# Mutating a minibinder against a MurR/RpiR family regulator

The target is a MurR/RpiR family transcriptional regulator from Bacillota.

Target sequence: MEVSVRLKIKSLYNGLSTKEQNIADYILENPISVAHNSISYLSDELNVADSTLFQFAKKLGYSGFKEFKMAILIEENNFSTTSIHEKIEIDDNELTMAQKVFDSNIKTLTNTKKILGLDDLKKSG

Starting binder: SLLERLKASLRKSQRLVKEIEEFYKKNGMPPSPEFLKSKRDVAMSAKLLKELERVERLDEEDEEEAEEEDQ

Co-folded model of the target and the binder:
């Protein structure tokens, strides 16, 4: 089960056309730049049509270029499961993993509050 | 939406950080290493959310262009 954008690209690499391999190389070398720029800018940089980049994202299993960019950002900010001990589920993607990390922050802080003896009843009074 | 859910989770985390910091301050206690890590994790989450919000605004334009070419 591939959750990582990088691993998806690498697993498909040898089956990609030369044009697609150039796109893959660019993304692997410049992930943050890809996420921060428009499809038109990137297509000009890579000398391809906008639709080529859109279909590349679709080939990787993303619904479109927006979802692809969000997945890149989540991966590049190290929002994998490193801060949680939950098993990756078959229906997880980068976006559902991000939600799990945000929720894990709440769980950890709630436990700290409990250990310190802080609760809502103490604050109310 | 996903971004709205992430925003709600982040606000809750930030409130908890503030409450715990006030506790350490009022009691003259140094914050634990575990709490300091949790605080950094919340800050990283805040940074990511800002970047995702930027992509969502930008990609309304990207989606329109790609759909036109596909038609």
């Amino acid at each position: 089960m591939e959750v990582s954008v990088r691993l998806k690209i690498k697993s498909l690499y040898n089956g990609l056309s030369t044009k697609e391999q150039n796109i893959a190389d660019y993304i692997l070398e410049n992930p943050i730049s890809v996420a921060h720029n428009s499809i038109s800018y990137l297509s000009d940089e890579l000398n391809v049509a906008d639709s080529t980049l859109f279909q590349f994202a679709k080939k990787l299993g993303y619904s479109g270029f927006k979802e692809f960019k969000m997945a890149i950002l989540i991966e590049e900010n190290n929002f994998s499961t490193t801060s949680i001990h939950e098993k990756i589920e078959i229906d997880d993607n980068e976006l559902t993993m991000a939600q799990k990390v945000f929720d894990s922050n709440i769980k950890t802080l709630t436990n700290t509050k409990k250990i310190l003896g802080l609760d809502d009843l103490k604050k109310s009074g | 939406s996903l971004l709205e859910r992430l925003k709600a989770s982040l606000r809750k985390s930030q409130r908890l950080v503030k409450e715990i910091e006030e506790f350490y301050k009022k009691n003259g206690m140094p914050p634990s290493p575990e709490f300091l890590k949790s605080k950094r994790d919340v800050a990283m989450s805040a940074k990511l959310l800002k970047e995702l919000e930027r992509v969502e605004r930008l990609d309304e334009e990207d989606e329109e262009e790609a759909e036109e070419e596909d038609q």

All structures and binding effects described here are computed predictions rather than measurements.

1. What does S45Q, in the binder's second helix, do? Predicted affinity stays about level, so the starting design remains the current lead. Glutamine keeps serine's contacts with target F79 and F102 but loses its hydrogen bond to N105. Binder S38 now bonds to that asparagine, which may compensate.

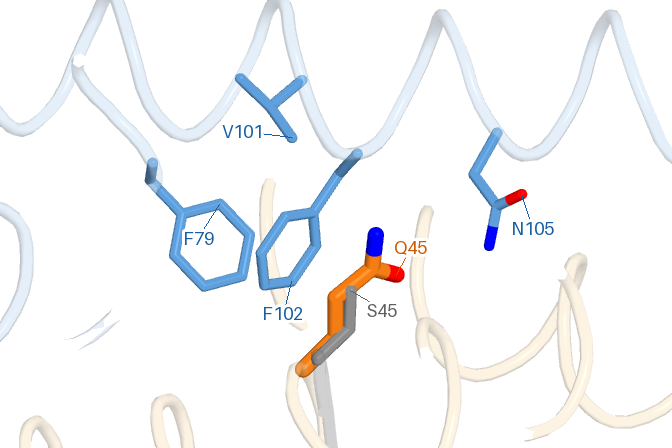
S45Q beside target F79, V101, F102 and N105, with the old side chain gray, the new one orange and target residues blue. Here and below, any dashes link polar atoms that lie close in one sampled model; the description keeps to bonds found in a majority of the models.

2. How does K12E/V42T, one mutation in each helix, fare? Predicted binding is little changed, and the pair is not kept. Binder position 12 rests against target I106 with either charge, suggesting that its carbon chain supplies the contact. Threonine exchanges valine's packing against target N105 for a hydrogen bond.

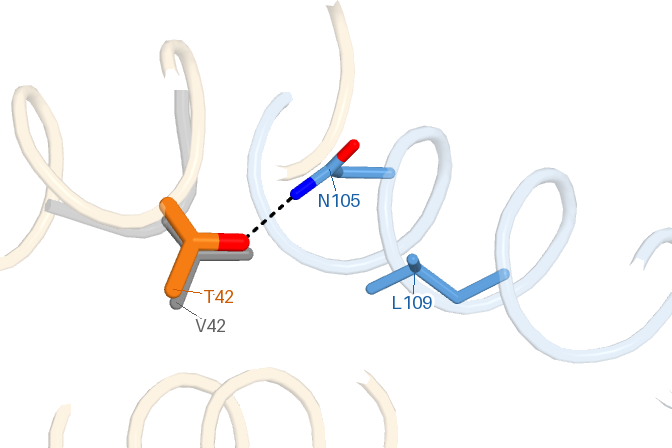
V42T with target N105 and L109.

3. What follows from L6W/L58N, in the first and second helices respectively? Predicted affinity is similar, and the current lead stands. Tryptophan adds target L95 and A98 to leucine's partners, Q99 and F102, while binder N58 trades contact with target N37 for a bond to the H36 backbone. Losses elsewhere, including binder L10 against target F102, may offset the broader packing.

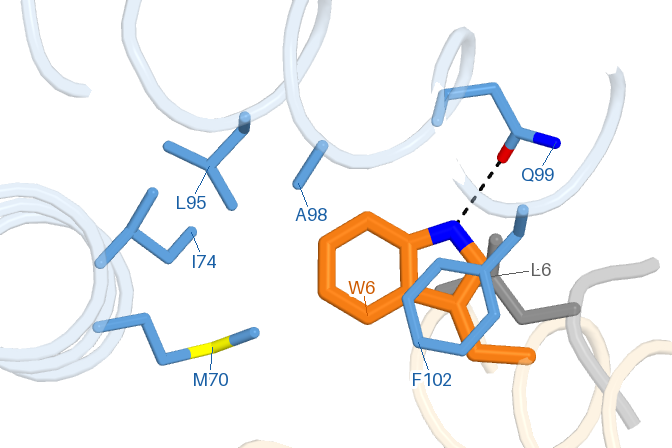
L6W among target M70, I74, L95, A98, Q99 and F102.

4. What happens with F23M/L48A? The pair is predicted to diminish binding sharply and is dropped. In the current lead, binder F23 meets target L116 and L118, and binder L48 nestles among target L73, I74, N77 and F79. The variant cannot be placed reliably. Alanine probably leaves that largely hydrophobic patch uncovered, though either mutation could be responsible.

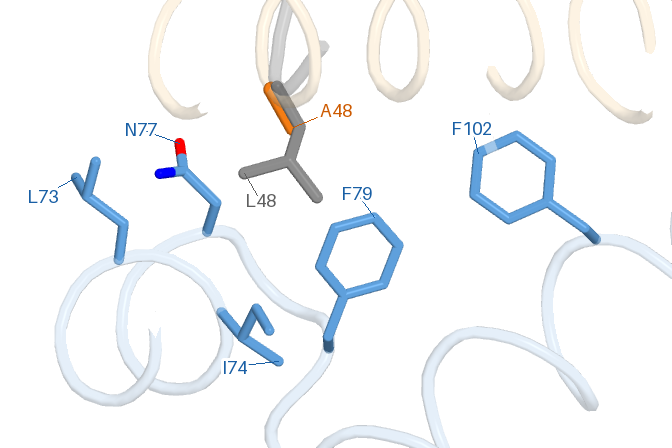
L48A with target L73, I74, N77, F79 and F102.

5. How does the complex respond to L58Y? Its predicted stability hardly moves, so leucine stays. Tyrosine gives up the contact with target N37 and finds no lasting partner, which suggests that this binder position contributes little.

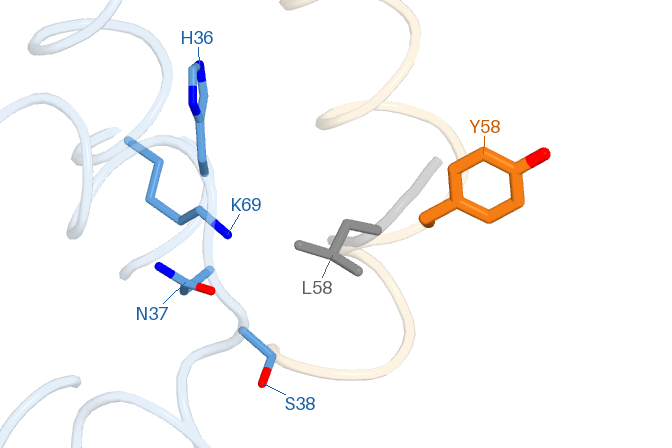
L58Y near target H36, N37, S38 and K69.

6. What does I20S/D59V do? Predicted affinity falls steeply, and neither mutation is kept. Binder I20 had lain against target L109 and T112, while binder D59 bonded to the target's K66 backbone and formed a salt bridge with K69. No dependable model of the variant emerges. Lost hydrophobic bulk, lost charge pairing or both could be the cause.

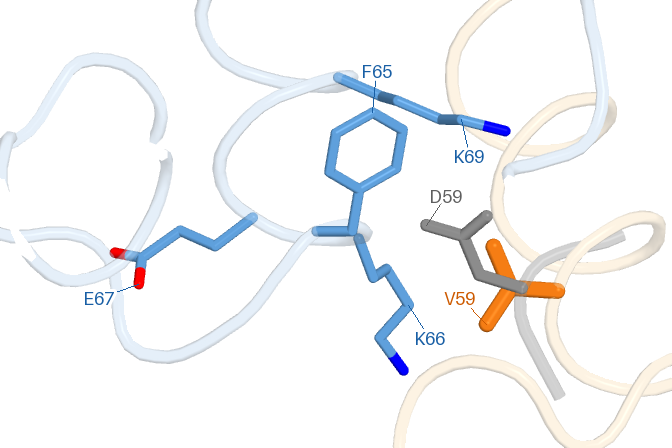
D59V with target F65, K66, E67 and K69.

7. How does F23H/E56D fare? It is predicted to boost binding and becomes the current lead. Histidine preserves the first helix's ring contact with target L116 and L118. In the second helix, glutamate only grazed target K66 and M70, whereas the shorter aspartate sits against both and forms a salt bridge with K66. That bridge is a plausible contributor, but neither mutation is tested alone.

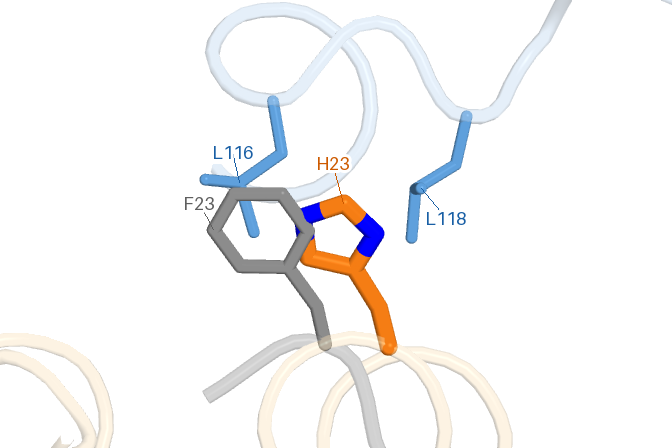
F23H with target L116 and L118.

8. What comes of S38A/D59F, both in the second helix? The variant is predicted to bind more weakly and is set aside. Alanine retains serine's contact with target L109. Phenylalanine still touches target K66 but loses aspartate's bond to its backbone and the salt bridge to K69, making it the likelier cause.

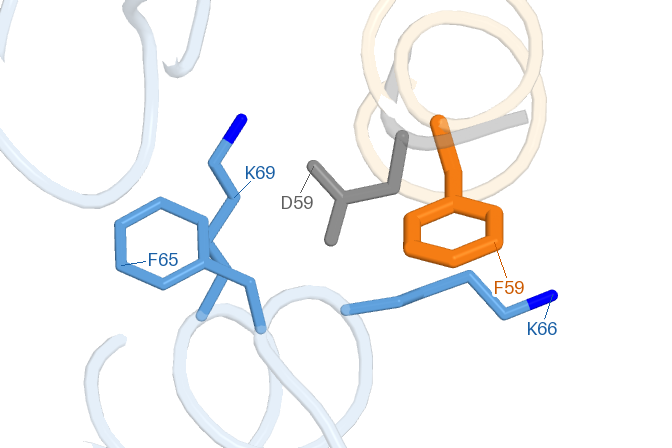
D59F with target F65, K66 and K69.

9. What is the effect of L3K, near the binder's N-terminus? It is predicted to destabilize the complex greatly, so leucine stays. Leucine merely brushes target M70, and lysine has no consistent partner, so direct contacts do not explain the size of the loss. A charge here may disturb how the binder's helices sit together.

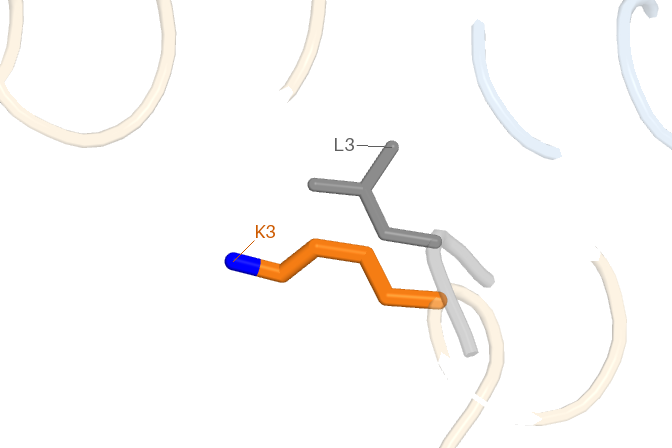
L3K, with the old binder laid onto the new pose and no target residue close enough to draw.

10. What happens with D56M? Predicted affinity falls sharply, and the current lead keeps aspartate. That residue contacts target M70 and pairs with K66, while the methionine variant has no trustworthy bound structure. Methionine could suit a nonpolar neighbour but cannot form a salt bridge, suggesting that the acidic group matters here.

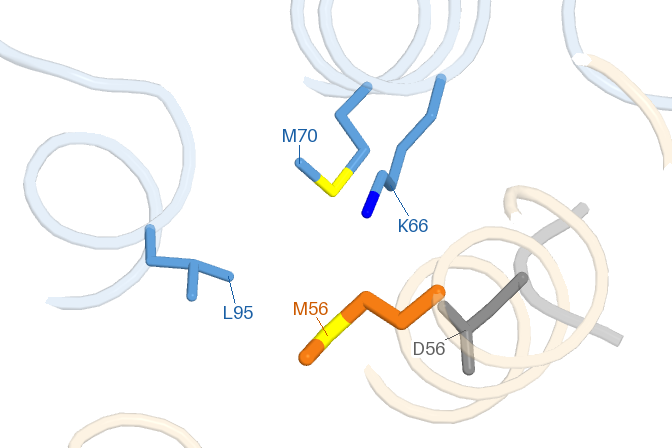
D56M with target K66, M70 and L95.

11. What does L6M/A66L, at opposite ends of the binder, do? It is predicted to stabilize the complex and becomes the current lead. Flexible methionine keeps target F102 and reaches A98 in place of Q99, which binder R5 now touches. Binder L66 loses alanine's contact with target D50 without gaining a steady replacement. The contacts do not settle which mutation helps.

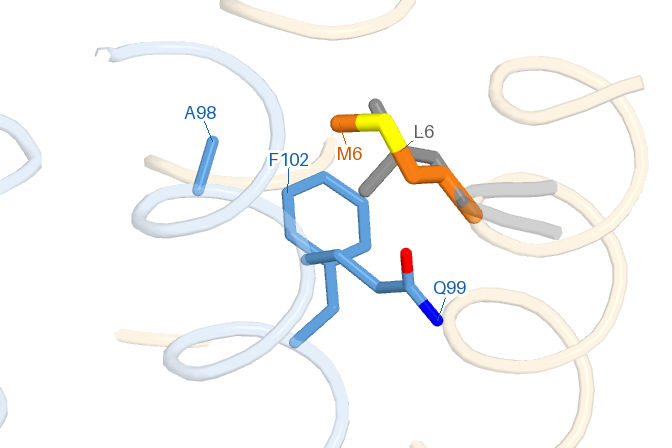
L6M with target A98, Q99 and F102.

12. How does L3D/S45L fare? It is predicted to bind far more weakly and is discarded. Binder D3 lacks leucine's faint contact with target M70. Binder L45 adds target V101 to its packing but loses the hydrogen bond to N105. Given trial 9, charge at binder position 3 is a reasonable suspect, though S45L may contribute.

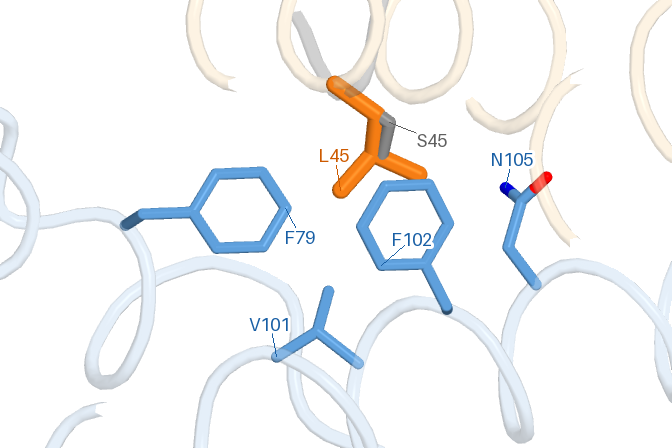
S45L with target F79, V101, F102 and N105.

13. What follows from L10M, in the first helix? Predicted binding is essentially unchanged, and leucine is retained. Both side chains lean on target F102, whose aromatic ring appears to accept either hydrophobic partner.

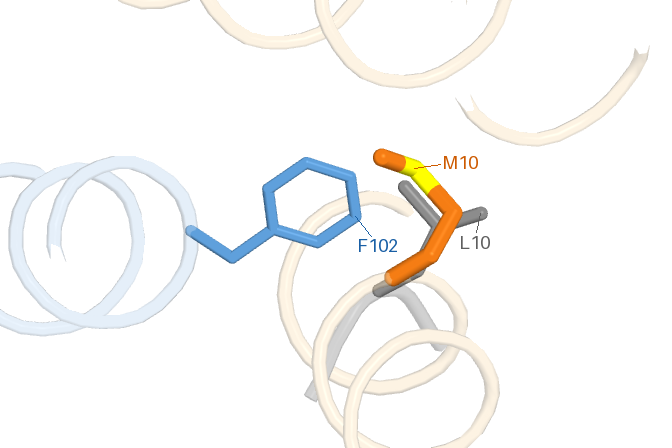
L10M beside target F102.

14. What does the charge reversal R5E do? Predicted affinity holds steady, and the mutation is not adopted. Arginine lies against target Q99, while glutamate scarcely reaches it, so this first-helix contact seems dispensable.

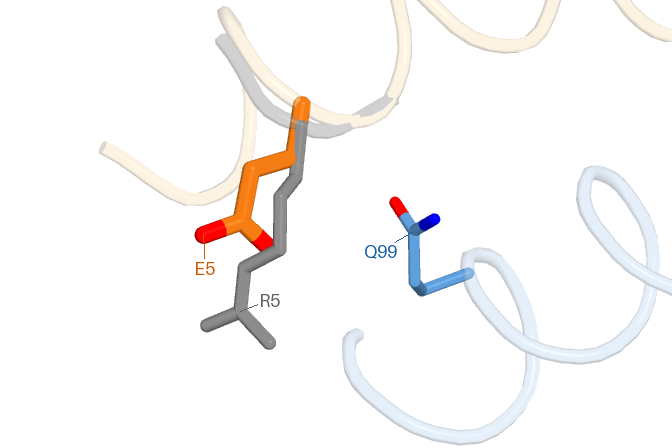
R5E beside target Q99.

15. How does the complex respond to K12M/L52D? The pair is predicted to destabilize it severely and is dropped. Binder K12 had touched target I106, and binder L52 target M70 and L73; the variant's placement is uncertain. Putting a charge against those last two hydrophobic residues is probably costly, although L52D is not tested alone.

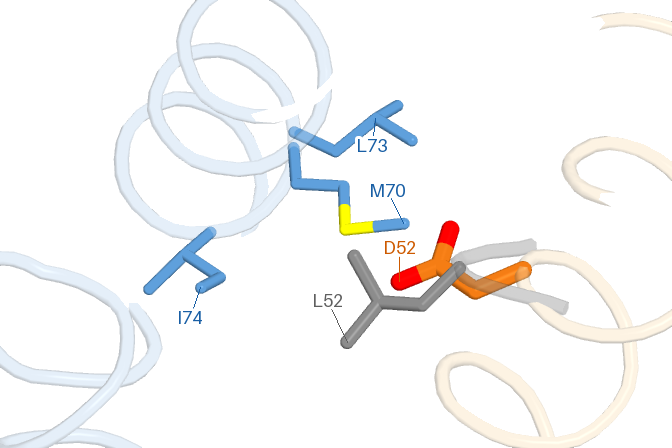
L52D laid onto the earlier design's pose, with target M70, L73 and I74.

16. What comes of E51Q/L58R, in the second helix? The variant is predicted to bind about as tightly, leaving the current lead in place. Glutamine swaps packing against target L73 for a hydrogen bond to N77. Arginine leaves target N37 and S38 to bond with the H36 backbone. These exchanges appear roughly even.

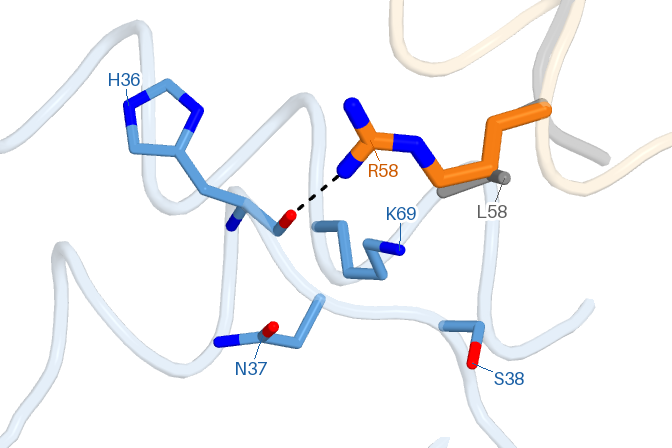
L58R near target H36, N37, S38 and K69.

17. What is the effect of D62E, further along that helix? Predicted affinity rises, and this variant becomes the current lead. Aspartate had no persistent target contact by this stage, whereas glutamate, one carbon longer, reaches target I39. Binder D70 also gains contact with target F54 and a salt bridge to K58, so some of the benefit may be indirect.

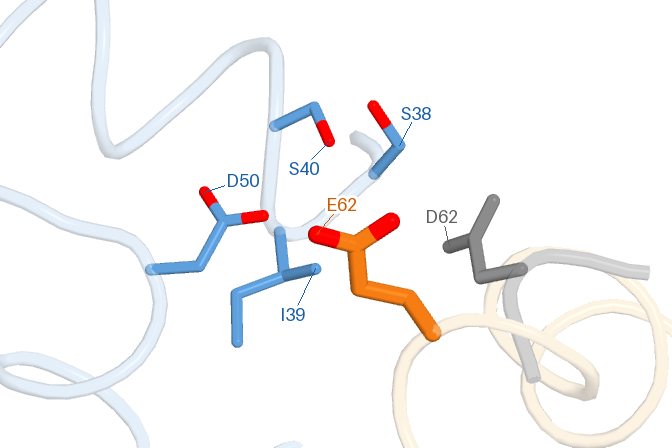
D62E with target S38, I39, S40 and D50.

18. What happens with D59F/E64D? It is predicted to diminish binding greatly and is not kept. Binder D59 now touches target S38, I39 and K66, bonds to the I39 backbone and pairs with K69; phenylalanine retains only K66. Neither acid at binder position 64 engages the target steadily, which again points toward the loss of D59.

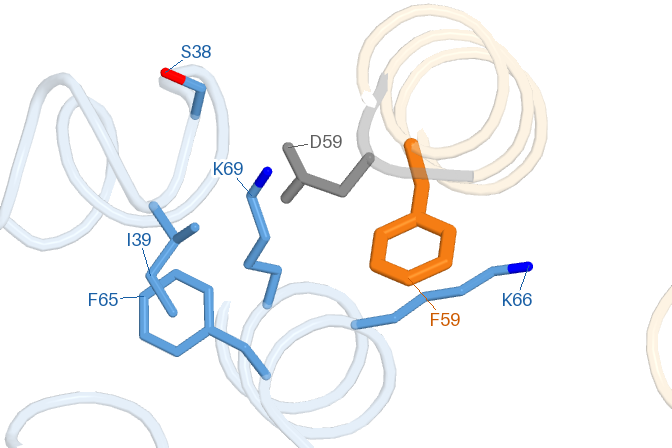
D59F with target S38, I39, F65, K66 and K69.

19. What does M6T do? Predicted affinity falls steeply, so methionine stays. It spans target A98, Q99 and F102, while threonine reaches only F102. Since leucine and tryptophan are also tolerated, this position seems to need a sizeable hydrophobic side chain.

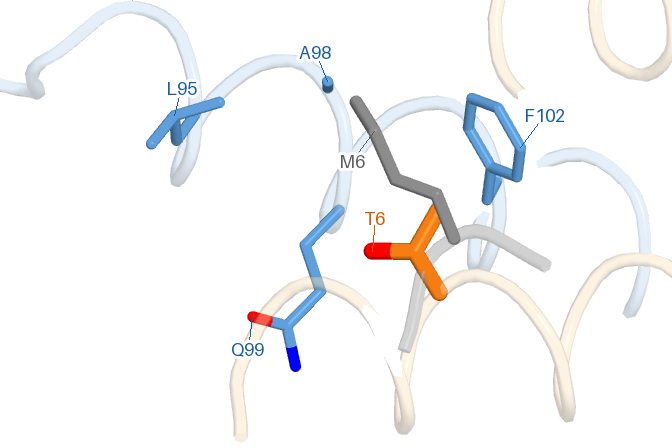
M6T with target L95, A98, Q99 and F102.

The best design overall comes from trial 17. It carries L6M/F23H/E56D/D62E/A66L and is predicted to bind far more tightly than the starting binder, with a confidently modelled interface.

Final binder: SLLERMKASLRKSQRLVKEIEEHYKKNGMPPSPEFLKSKRDVAMSAKLLKELERVDRLDEEEEEELEEEDQ

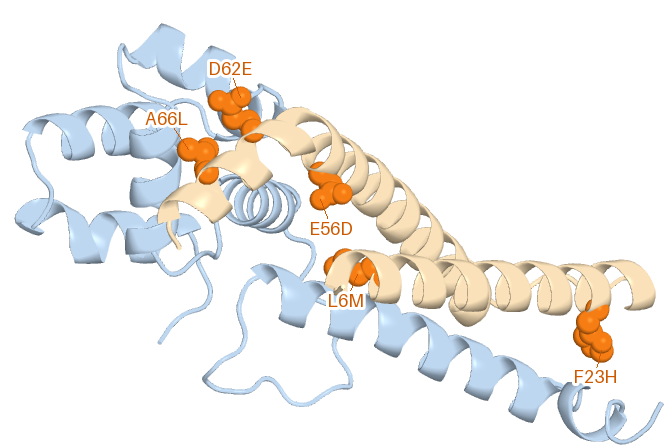
The whole final complex, with the target pale blue, the binder pale orange and side chains that differ from the start as orange spheres.

Against this target, the predictions favor two helices that combine hydrophobic packing with well-placed acids. On the binder's first helix, they favor a large nonpolar residue at position 6 and leucine or methionine at 10, facing target F102. Binder I20 covers target L109, and a ring at 23 meets target L116 and L118. On the second helix, leucines at 48 and 52 cover target M70, L73, I74 and F79. The evidence for binder positions 20, 23, 48 and 52 comes only from paired mutations.

Further along, the predictions favor aspartates at binder positions 56 and 59, opposite target K66 and K69, and glutamate at 62 to reach target I39. Every variant lacking binder D59 loses predicted affinity, though each carries another mutation. Binder positions 5 and 58 appear permissive. The changes to avoid are a charge at binder position 3, a small polar residue at 6 and removal of either aspartate, and probably also shrinking or charging the side chains that cover the target's hydrophobic patches.